The site on the thiol:disulfide interchange protein DsbA poses a mixed chemical problem. Aromatic rings, prolines and a methionine lie among glutamines, charged residues and exposed backbone, so a binder must cover greasy surface without stranding polar groups.

Target sequence: MKKIWLALAGMVLAFSASAAQISDGKQYITLDKPVAGEPQVLEFFSFYCPHCYQFEEVLHVSDNVKKKLPKGTKMTKYHVEFLGPLGKELTQAWAVAMALGVEDKVTVPLFEAVQKTQTVQSAADIRKVFVDAGVKGEDYDAAWNSFVVKSLVAQQEKAAADLQLQGVPAMFVNGKYQINPQGMDTSSMDVFVQQYADTVKYLVDKK

Starting 70-residue minibinder: MGEVFVKALKKMNPAQQKRYLQIFQDFFAKGPKNTPEEYWEFFEKNQDFYKEILTPEEFEELKEAVKRMQ

This is the structural model for those sequences.
């Protein structure tokens, strides 16, 4: 009788603890200079960034955040130029991926080609990764040279500058809040990632 | 570089996973790393842990990936 009662009480406490204590300066930081007009959920990354690869392939942060958000909530990823010799070319290639809607096809292959196999040494090598992932070369080339892609490159550069981005990976909500992984529970990977996702949801819901 | 940690995760005990996450947090705490030189310094600071959880071949792969951020 007492052992069963204590077990039920323990389960109730565990559920309650998962929702508590998301606060400014802990799991997120309120920006001193909010930026209007940014995407609601905005992530910055680089294909050269080792921790960005870990976010995608080890922790699956974006997927776990998406699961917590209302269906149809747009999550946007911008590439940054300041890492690696092809940082500018990869930012333009990511703009191609956005313009063609092929981010999901090329993200893992690009991370692997840059960091694992290290076969990306030129813009032509980047194009090859897209083609090998099933993107038509003619569609890639047309997008690469388009004003849409030039505009998307400028949007990525402007967002990083306006938000005063200092490193990657980074995630911002409504141009007002930055997620602060420093303030999250490291007792397990699942707890860390779920708290990260809960923080994004809390900020999306915040008035 | 992320790929070597996918393999290593299957072998990490809970204390190693906690330290992996704390090293990840330390990246954010010490200020953003915007330059290849700062990423290299962060790699060197934590290389004993990376050597603990990676094979010598995986460690060299990680080292080369960090160098390529130049």
């Amino acid at each position: 009788m007492k052992k069963i009662w204590l077990a039920l009480a323990g389960m109730v406490l565990a559920f309650s603890a998962s929702a508590a204590q998301i606060s400014d300066g802990k799991q997120y930081i309120t920006l001193d200079k909010p930026v209007a007009g940014e995407p609601q959920v905005l992530e910055f990354f680089s294909f050269y960034c080792p921790h960005c690869y870990q976010f995608e392939e080890v922790l699956h942060v974006s997927d776990n955040v998406k699961k917590k958000l209302p269906k149809g909530t747009k999550m946007t990823k911008y590439h940054v130029e300041f890492l690696g010799p092809l940082g500018k070319e990869l930012t333009q290639a990511w703009a191609v991926a956005m313009a063609l809607g092929v981010e999901d096809k090329v993200t893992v292959p690009l991370f692997e080609a840059v960091q694992k196999t290290q076969t990306v040494q030129s813009a032509a090598d980047i194009r090859k990764v897209f083609v090998d992932a099933g993107v038509k070369g003619e569609d890639y080339d047309a997008a690469w040279n388009s004003f849409v892609v030039k505009s998307l490159v400028a949007q990525q550069e402007k967002a990083a500058a306006d938000l005063q981005l200092q490193g990657v990976p980074a995630m911002f909500v409504n141009g007002k809040y930055q997620i602060n992984p420093q303030g999250m529970d490291t007792s397990s990977m699942d707890v860390f990632v779920q708290q990260y996702a809960d923080t994004v949801k809390y900020l999306v819901d915040k008035k | 570089m992320g790929e070597v940690f996918v393999k290593a995760l299957k072998k990490m005990n809970p204390a190693q996973q906690k330290r992996y996450l704390q090293i990840f947090q330390d990246f954010f705490a010490k200020g953003p790393k915007n330059t290849p030189e700062e990423y290299w310094e962060f790699f060197e600071k934590n290389q004993d842990f990376y050597k603990e959880i990676l094979t010598p071949e995986e460690f060299e792969e990680l080292k080369e990936a960090v160098k390529r951020m130049q």

All structures here are modelled, and every effect on binding is predicted rather than measured. Each candidate makes one mutation in the baseline, the best binder so far, and is compared with it.

## Candidate 1

How does predicted affinity change with p.Phe27Gln?

Prediction: It holds steady. In helix 2, Phe27 rests against target His51. Glutamine keeps that contact and hydrogen bonds to both His51 and the target's Val168 backbone, perhaps only repaying the cost of shedding water. The baseline stays.

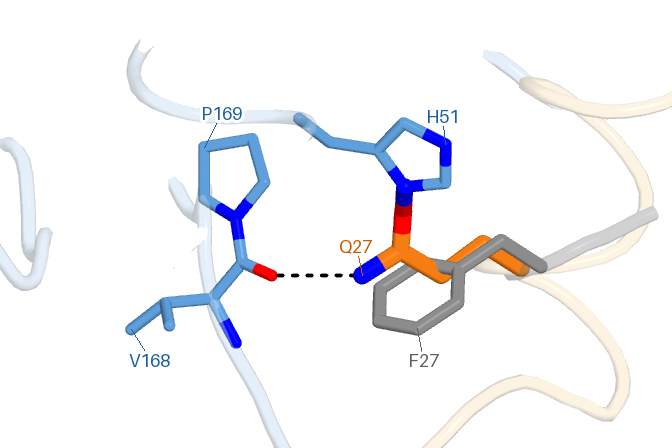
p.Phe27Gln beside target His51, Val168 and Pro169, with the old side chain gray, the new one orange and target residues blue. Dashes in these pictures mark polar contacts in a single prediction; the description keeps to bonds found in a majority of the models.

## Candidate 2

If we make p.Ala29Leu, do we lose affinity?

Prediction: No, modelled affinity is kept. Ala29 in helix 2 sits against target Gln182, which leucine only grazes. The extra bulk finds no new partner, and alanine stays.

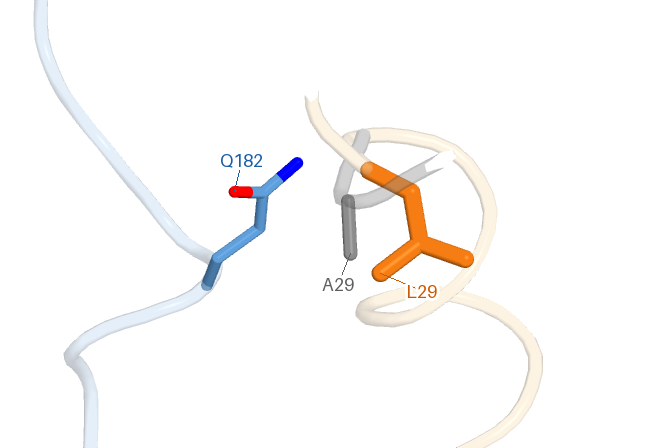
p.Ala29Leu beside target Gln182.

## Candidate 3

What does p.Glu3Arg do to binding?

Prediction: Nothing notable is expected. Glu3 in helix 1 contacts target Tyr53 and forms a salt bridge with target Lys116. Arginine pairs with target Glu112 instead, apparently an even trade, so the baseline stands.

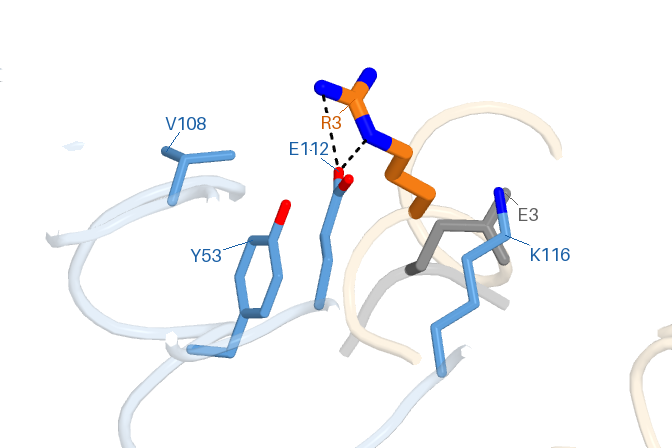
p.Glu3Arg with target Tyr53, Glu112 and Lys116.

## Candidate 4

Does p.Gln70Ile make this a weaker binder?

Prediction: Not weaker, just equivalent in the model. The terminal Gln70 brushes target Pro85, while isoleucine has no lasting contact. Binder Met69 exchanges target Pro50 and Leu83 for Gln115, and binder Phe42 leaves target His51. Glutamine is retained.

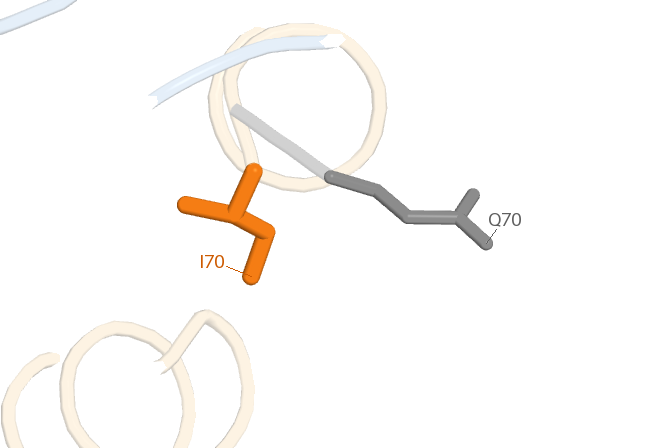
p.Gln70Ile, with no target residue close enough to draw.

## Candidate 5

How should p.Tyr20Arg affect complex formation?

Prediction: Complex formation is predicted to be disfavoured. Tyr20 in helix 2 lies against target Gln54 and Met189 and hydrogen bonds to the former. The arginine variant cannot be placed reliably, so its contacts are unknown, but a flexible cation may substitute poorly for the ring. Tyrosine stays.

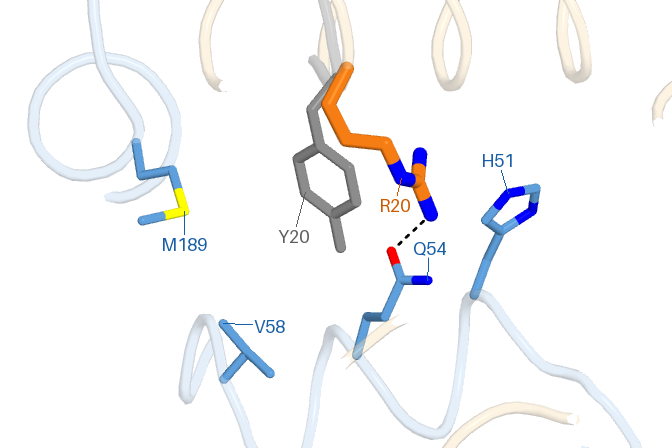
p.Tyr20Arg with target His51, Gln54, Val58 and Met189.

## Candidate 6

What happens to predicted affinity with p.Lys33Leu?

Prediction: It stays about level. The loop residue Lys33 only skims target Phe82 and Gln166, and leucine finds no consistent partner. This side chain seems to contribute little, and the baseline is unchanged.

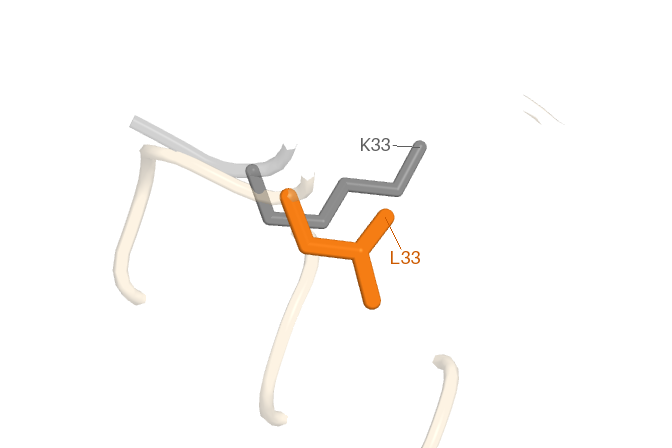
p.Lys33Leu, with no target residue near enough to show.

## Candidate 7

Does p.Glu3Gly cost us affinity?

Prediction: No, we gain a great deal of predicted affinity. Glycine gives up the salt bridge to target Lys116 and most contact with target Tyr53. Meanwhile, binder Glu61 reaches Lys116 and makes a backbone hydrogen bond to target Gln118, and binder Ala65 meets target Gln115. Since arginine made little difference, removing a long side chain may be what lets helix 4 settle against the target. Gly3 joins the baseline.

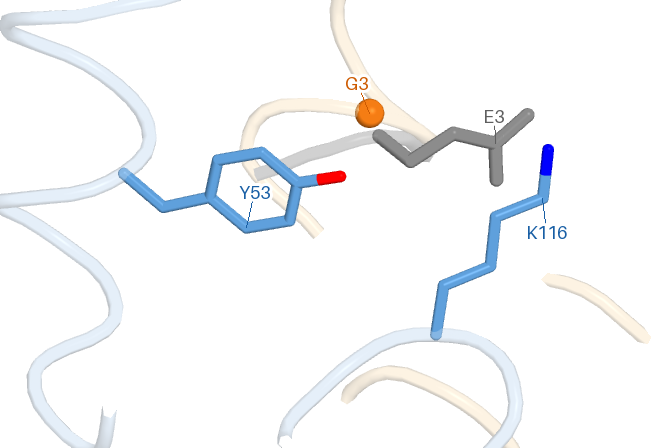
p.Glu3Gly beside target Tyr53 and Lys116.

## Candidate 8

What effect does p.Ala65Ser have on binding?

Prediction: It weakens modelled binding. Ala65 in helix 4 fits against target Gln115, whereas serine only brushes that residue and target Gln118. Lost packing without a compensating hydrogen bond may be the cause. Serine is not kept.

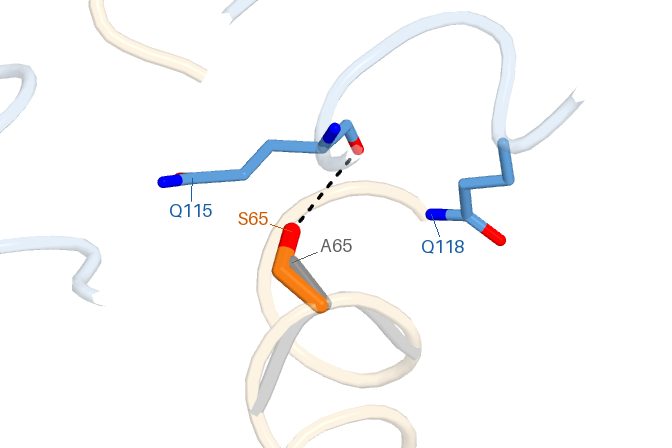
p.Ala65Ser beside target Gln115 and Gln118.

## Candidate 9

Is the binder weaker with p.Met1Phe?

Prediction: Yes, it is expected to be weaker. At the binder's N-terminus, Met1 leans on target Pro50, while phenylalanine merely grazes target Glu112. The rigid ring may not fit where the flexible chain does. Methionine stays.

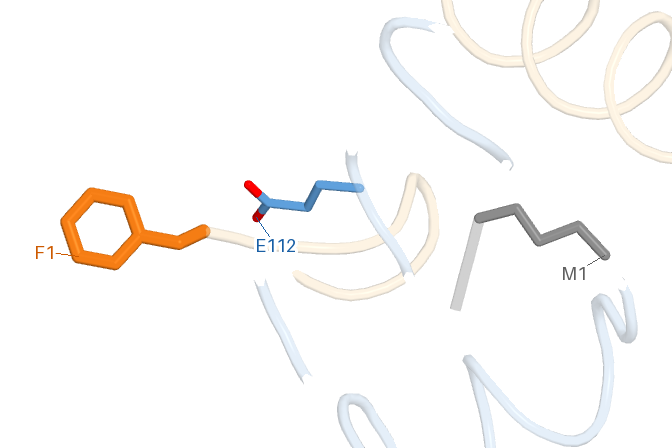
p.Met1Phe near target Glu112, with the old binder laid onto the new pose.

## Candidate 10

What does p.Asn34Leu mean for complex formation?

Prediction: The modelled complex is disfavoured. The loop residue Asn34 sits against target Phe82 and Gly167, but leucine scarcely reaches target Leu83 and Gln166. Despite contacts gained elsewhere, a small amide seems better suited to these target loops, and it remains.

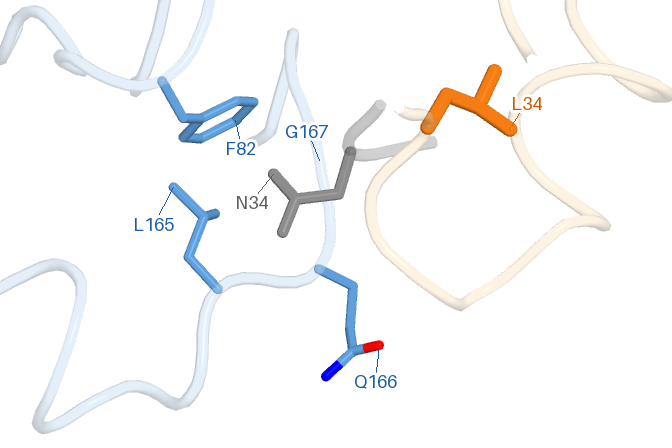
p.Asn34Leu with target Phe82, Gln166 and Gly167.

## Candidate 11

How does predicted affinity respond to p.Phe24Leu?

Prediction: It rises. Phe24 in helix 2 touches target His51, Gln54, Phe55, Leu59 and Phe192. Leucine keeps His51 and Phe55, while binder Gln17 gains target Met189. A smaller hydrophobic side chain may let the helix seat better, although the contacts alone do not establish this. Leu24 is carried forward.

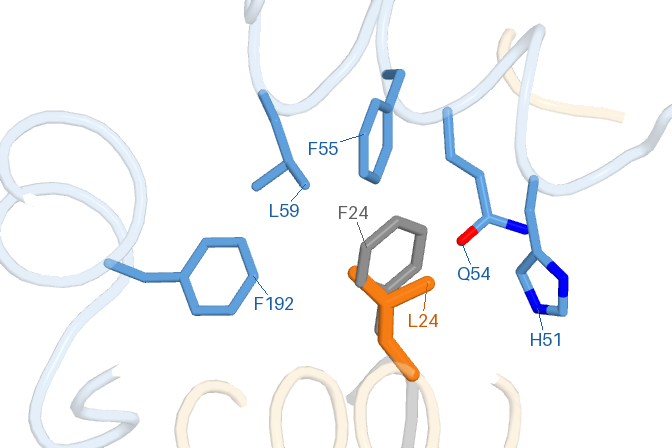
p.Phe24Leu among target His51, Gln54, Phe55, Leu59 and Phe192.

## Candidate 12

If we make p.Phe28Met, is affinity lost?

Prediction: Yes, computed affinity falls sharply. At this helix 2 position, both side chains contact target Phe55, Pro169 and Pro181, so the partners do not explain the drop. A flat aromatic face probably suits these rings better than a flexible chain does. Phe28 stays.

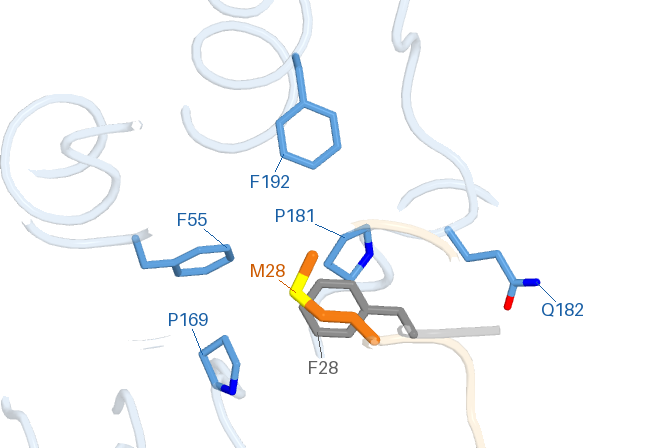
p.Phe28Met among target Phe55, Pro169 and Pro181.

## Candidate 13

What does p.Pro14Lys do to binding?

Prediction: It strengthens predicted binding. Pro14 in helix 2 has no stable target contact, and lysine only skims target Ser187 and Ser188. The benefit may come from a shift in helix 1: binder Val6 gains target Tyr53, binder Leu9 trades target Met189 for Gln54, and binder Lys10 hydrogen bonds to the target's Glu57 backbone. Lys14 enters the baseline.

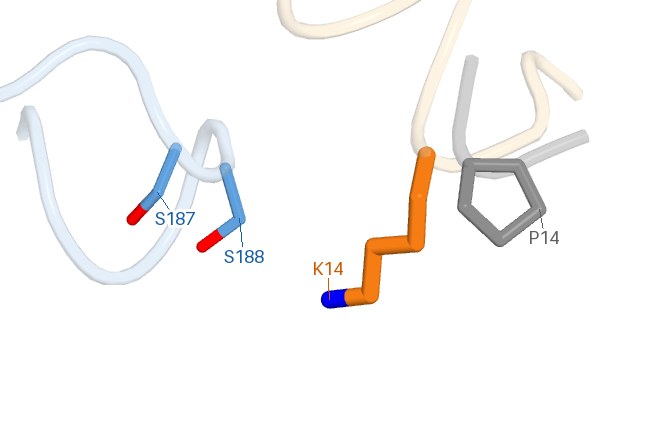
p.Pro14Lys beside target Ser187 and Ser188.

## Candidate 14

Would p.Ala65Thr give a weaker binder?

Prediction: Yes, weaker in the model. Threonine preserves alanine's contact with target Gln115 and adds a hydrogen bond to its backbone, so the contacts leave the loss unexplained. Like serine, threonine is less comfortable in a helix than alanine, which may contribute. It is not kept.

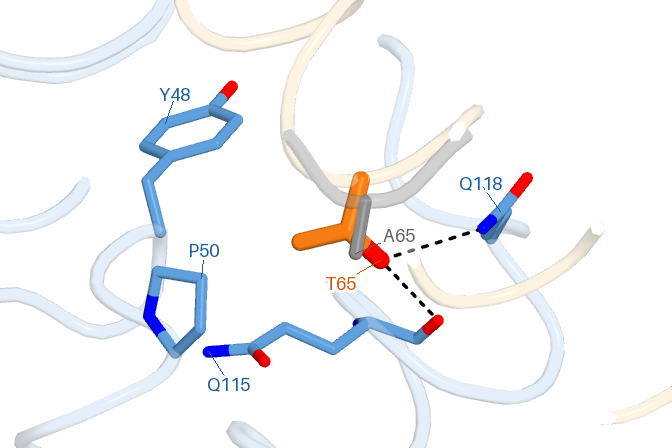
p.Ala65Thr with target Tyr48, Pro50, Gln115 and Gln118.

## Candidate 15

How should complex formation respond to p.Ala65Asp?

Prediction: It is predicted to be favoured. Aspartate trades packing against target Gln115 for a hydrogen bond to target Gln118, a bond neither serine nor threonine makes. Binder Met1, Leu24 and Asn34 gain target Pro50, Phe192 and Phe82, respectively, while helix 1 loses hydrogen bonds to target Tyr53 and Glu57. The new bond and repacking apparently outweigh the losses. Asp65 is carried forward.

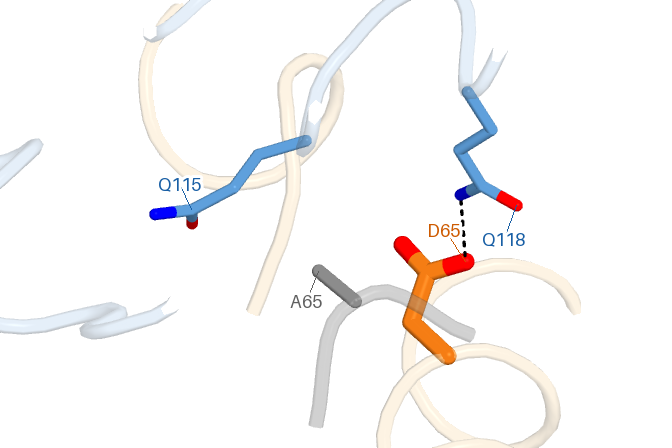
p.Ala65Asp beside target Gln115 and Gln118.

## Candidate 16

What change in predicted affinity follows p.Phe5Leu?

Prediction: It rises. In helix 1, both side chains only graze target Gln54. The gain may be indirect, since binder Tyr20 now reaches target Leu59. Leu5 joins the baseline.

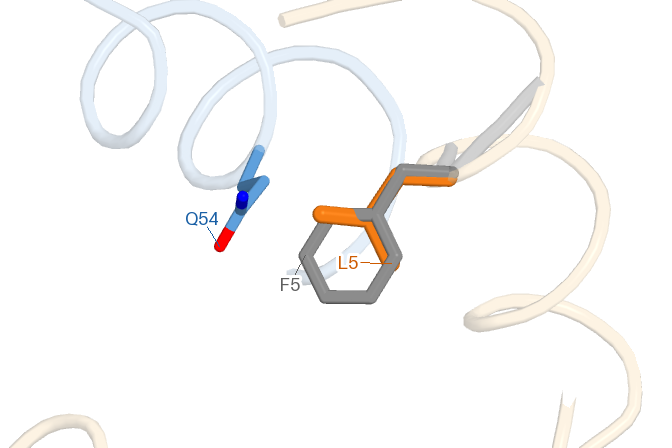
p.Phe5Leu beside target Gln54.

## Candidate 17

Do we lose affinity with p.Leu24Met?

Prediction: Yes, predicted affinity falls. Methionine keeps leucine's contacts with target His51, Phe55 and Phe192 and adds target Leu59, which binder Tyr20 loses. Phenylalanine also reaches Leu59 and also trails leucine, suggesting that compact shape matters more here than reach. Leu24 stays.

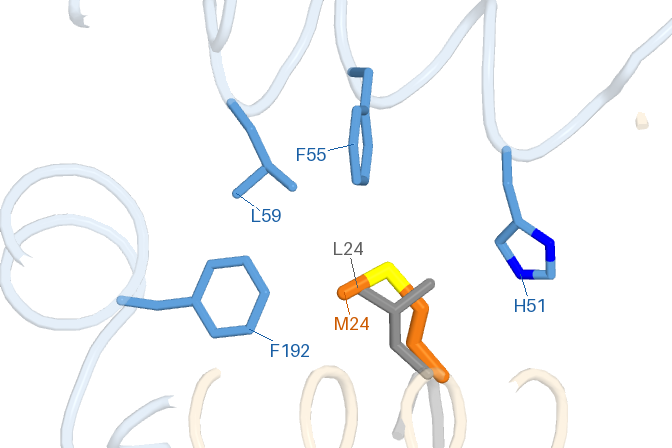
p.Leu24Met among target His51, Phe55, Leu59 and Phe192.

## What the target wants

The best design carries p.Glu3Gly + p.Phe5Leu + p.Pro14Lys + p.Phe24Leu + p.Ala65Asp. It is predicted to bind far better than the start, with a confidently modelled interface.

Final sequence: MGGVLVKALKKMNKAQQKRYLQILQDFFAKGPKNTPEEYWEFFEKNQDFYKEILTPEEFEELKEDVKRMQ

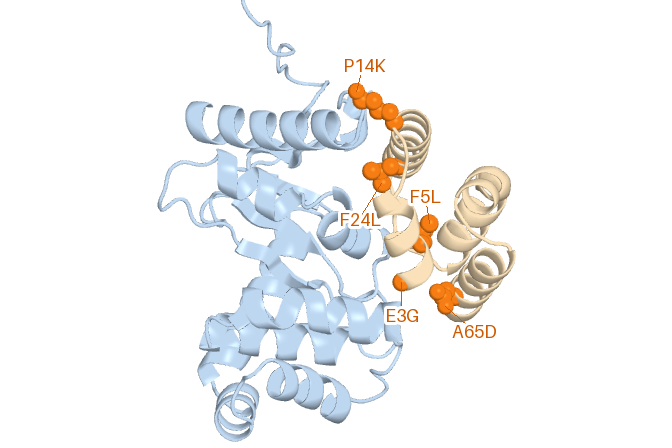
The final complex, with the target pale blue, the binder pale orange and side chains that differ from the start as orange spheres.

The predictions favour an interface built around binder helix 2: an aromatic Phe28 against target Phe55, Pro169 and Pro181, a compact Leu24 against target His51, Phe55 and Phe192, and Tyr20 offering both a ring and a hydrogen bond to target Gln54. Binder Leu21 adds hydrophobic packing and binder Gln25 hydrogen bonds to the target backbone, though neither is varied here.

Around this core, the models prefer a binder with flexible Met1, minimal bulk at position 3, the small amide of Asn34, and Asp65 accepting a hydrogen bond from target Gln118. Binder Leu5 and Lys14 appear to help mostly indirectly, while positions 27, 29, 33 and 70 tolerate the mutations tried.

The predictions argue most strongly against methionine at binder position 28, and also against phenylalanine at 1, arginine at 20, longer side chains at 24, leucine at 34, and serine or threonine at 65. They favour side chains that let the whole binder fit, even at the price of an individual contact or salt bridge.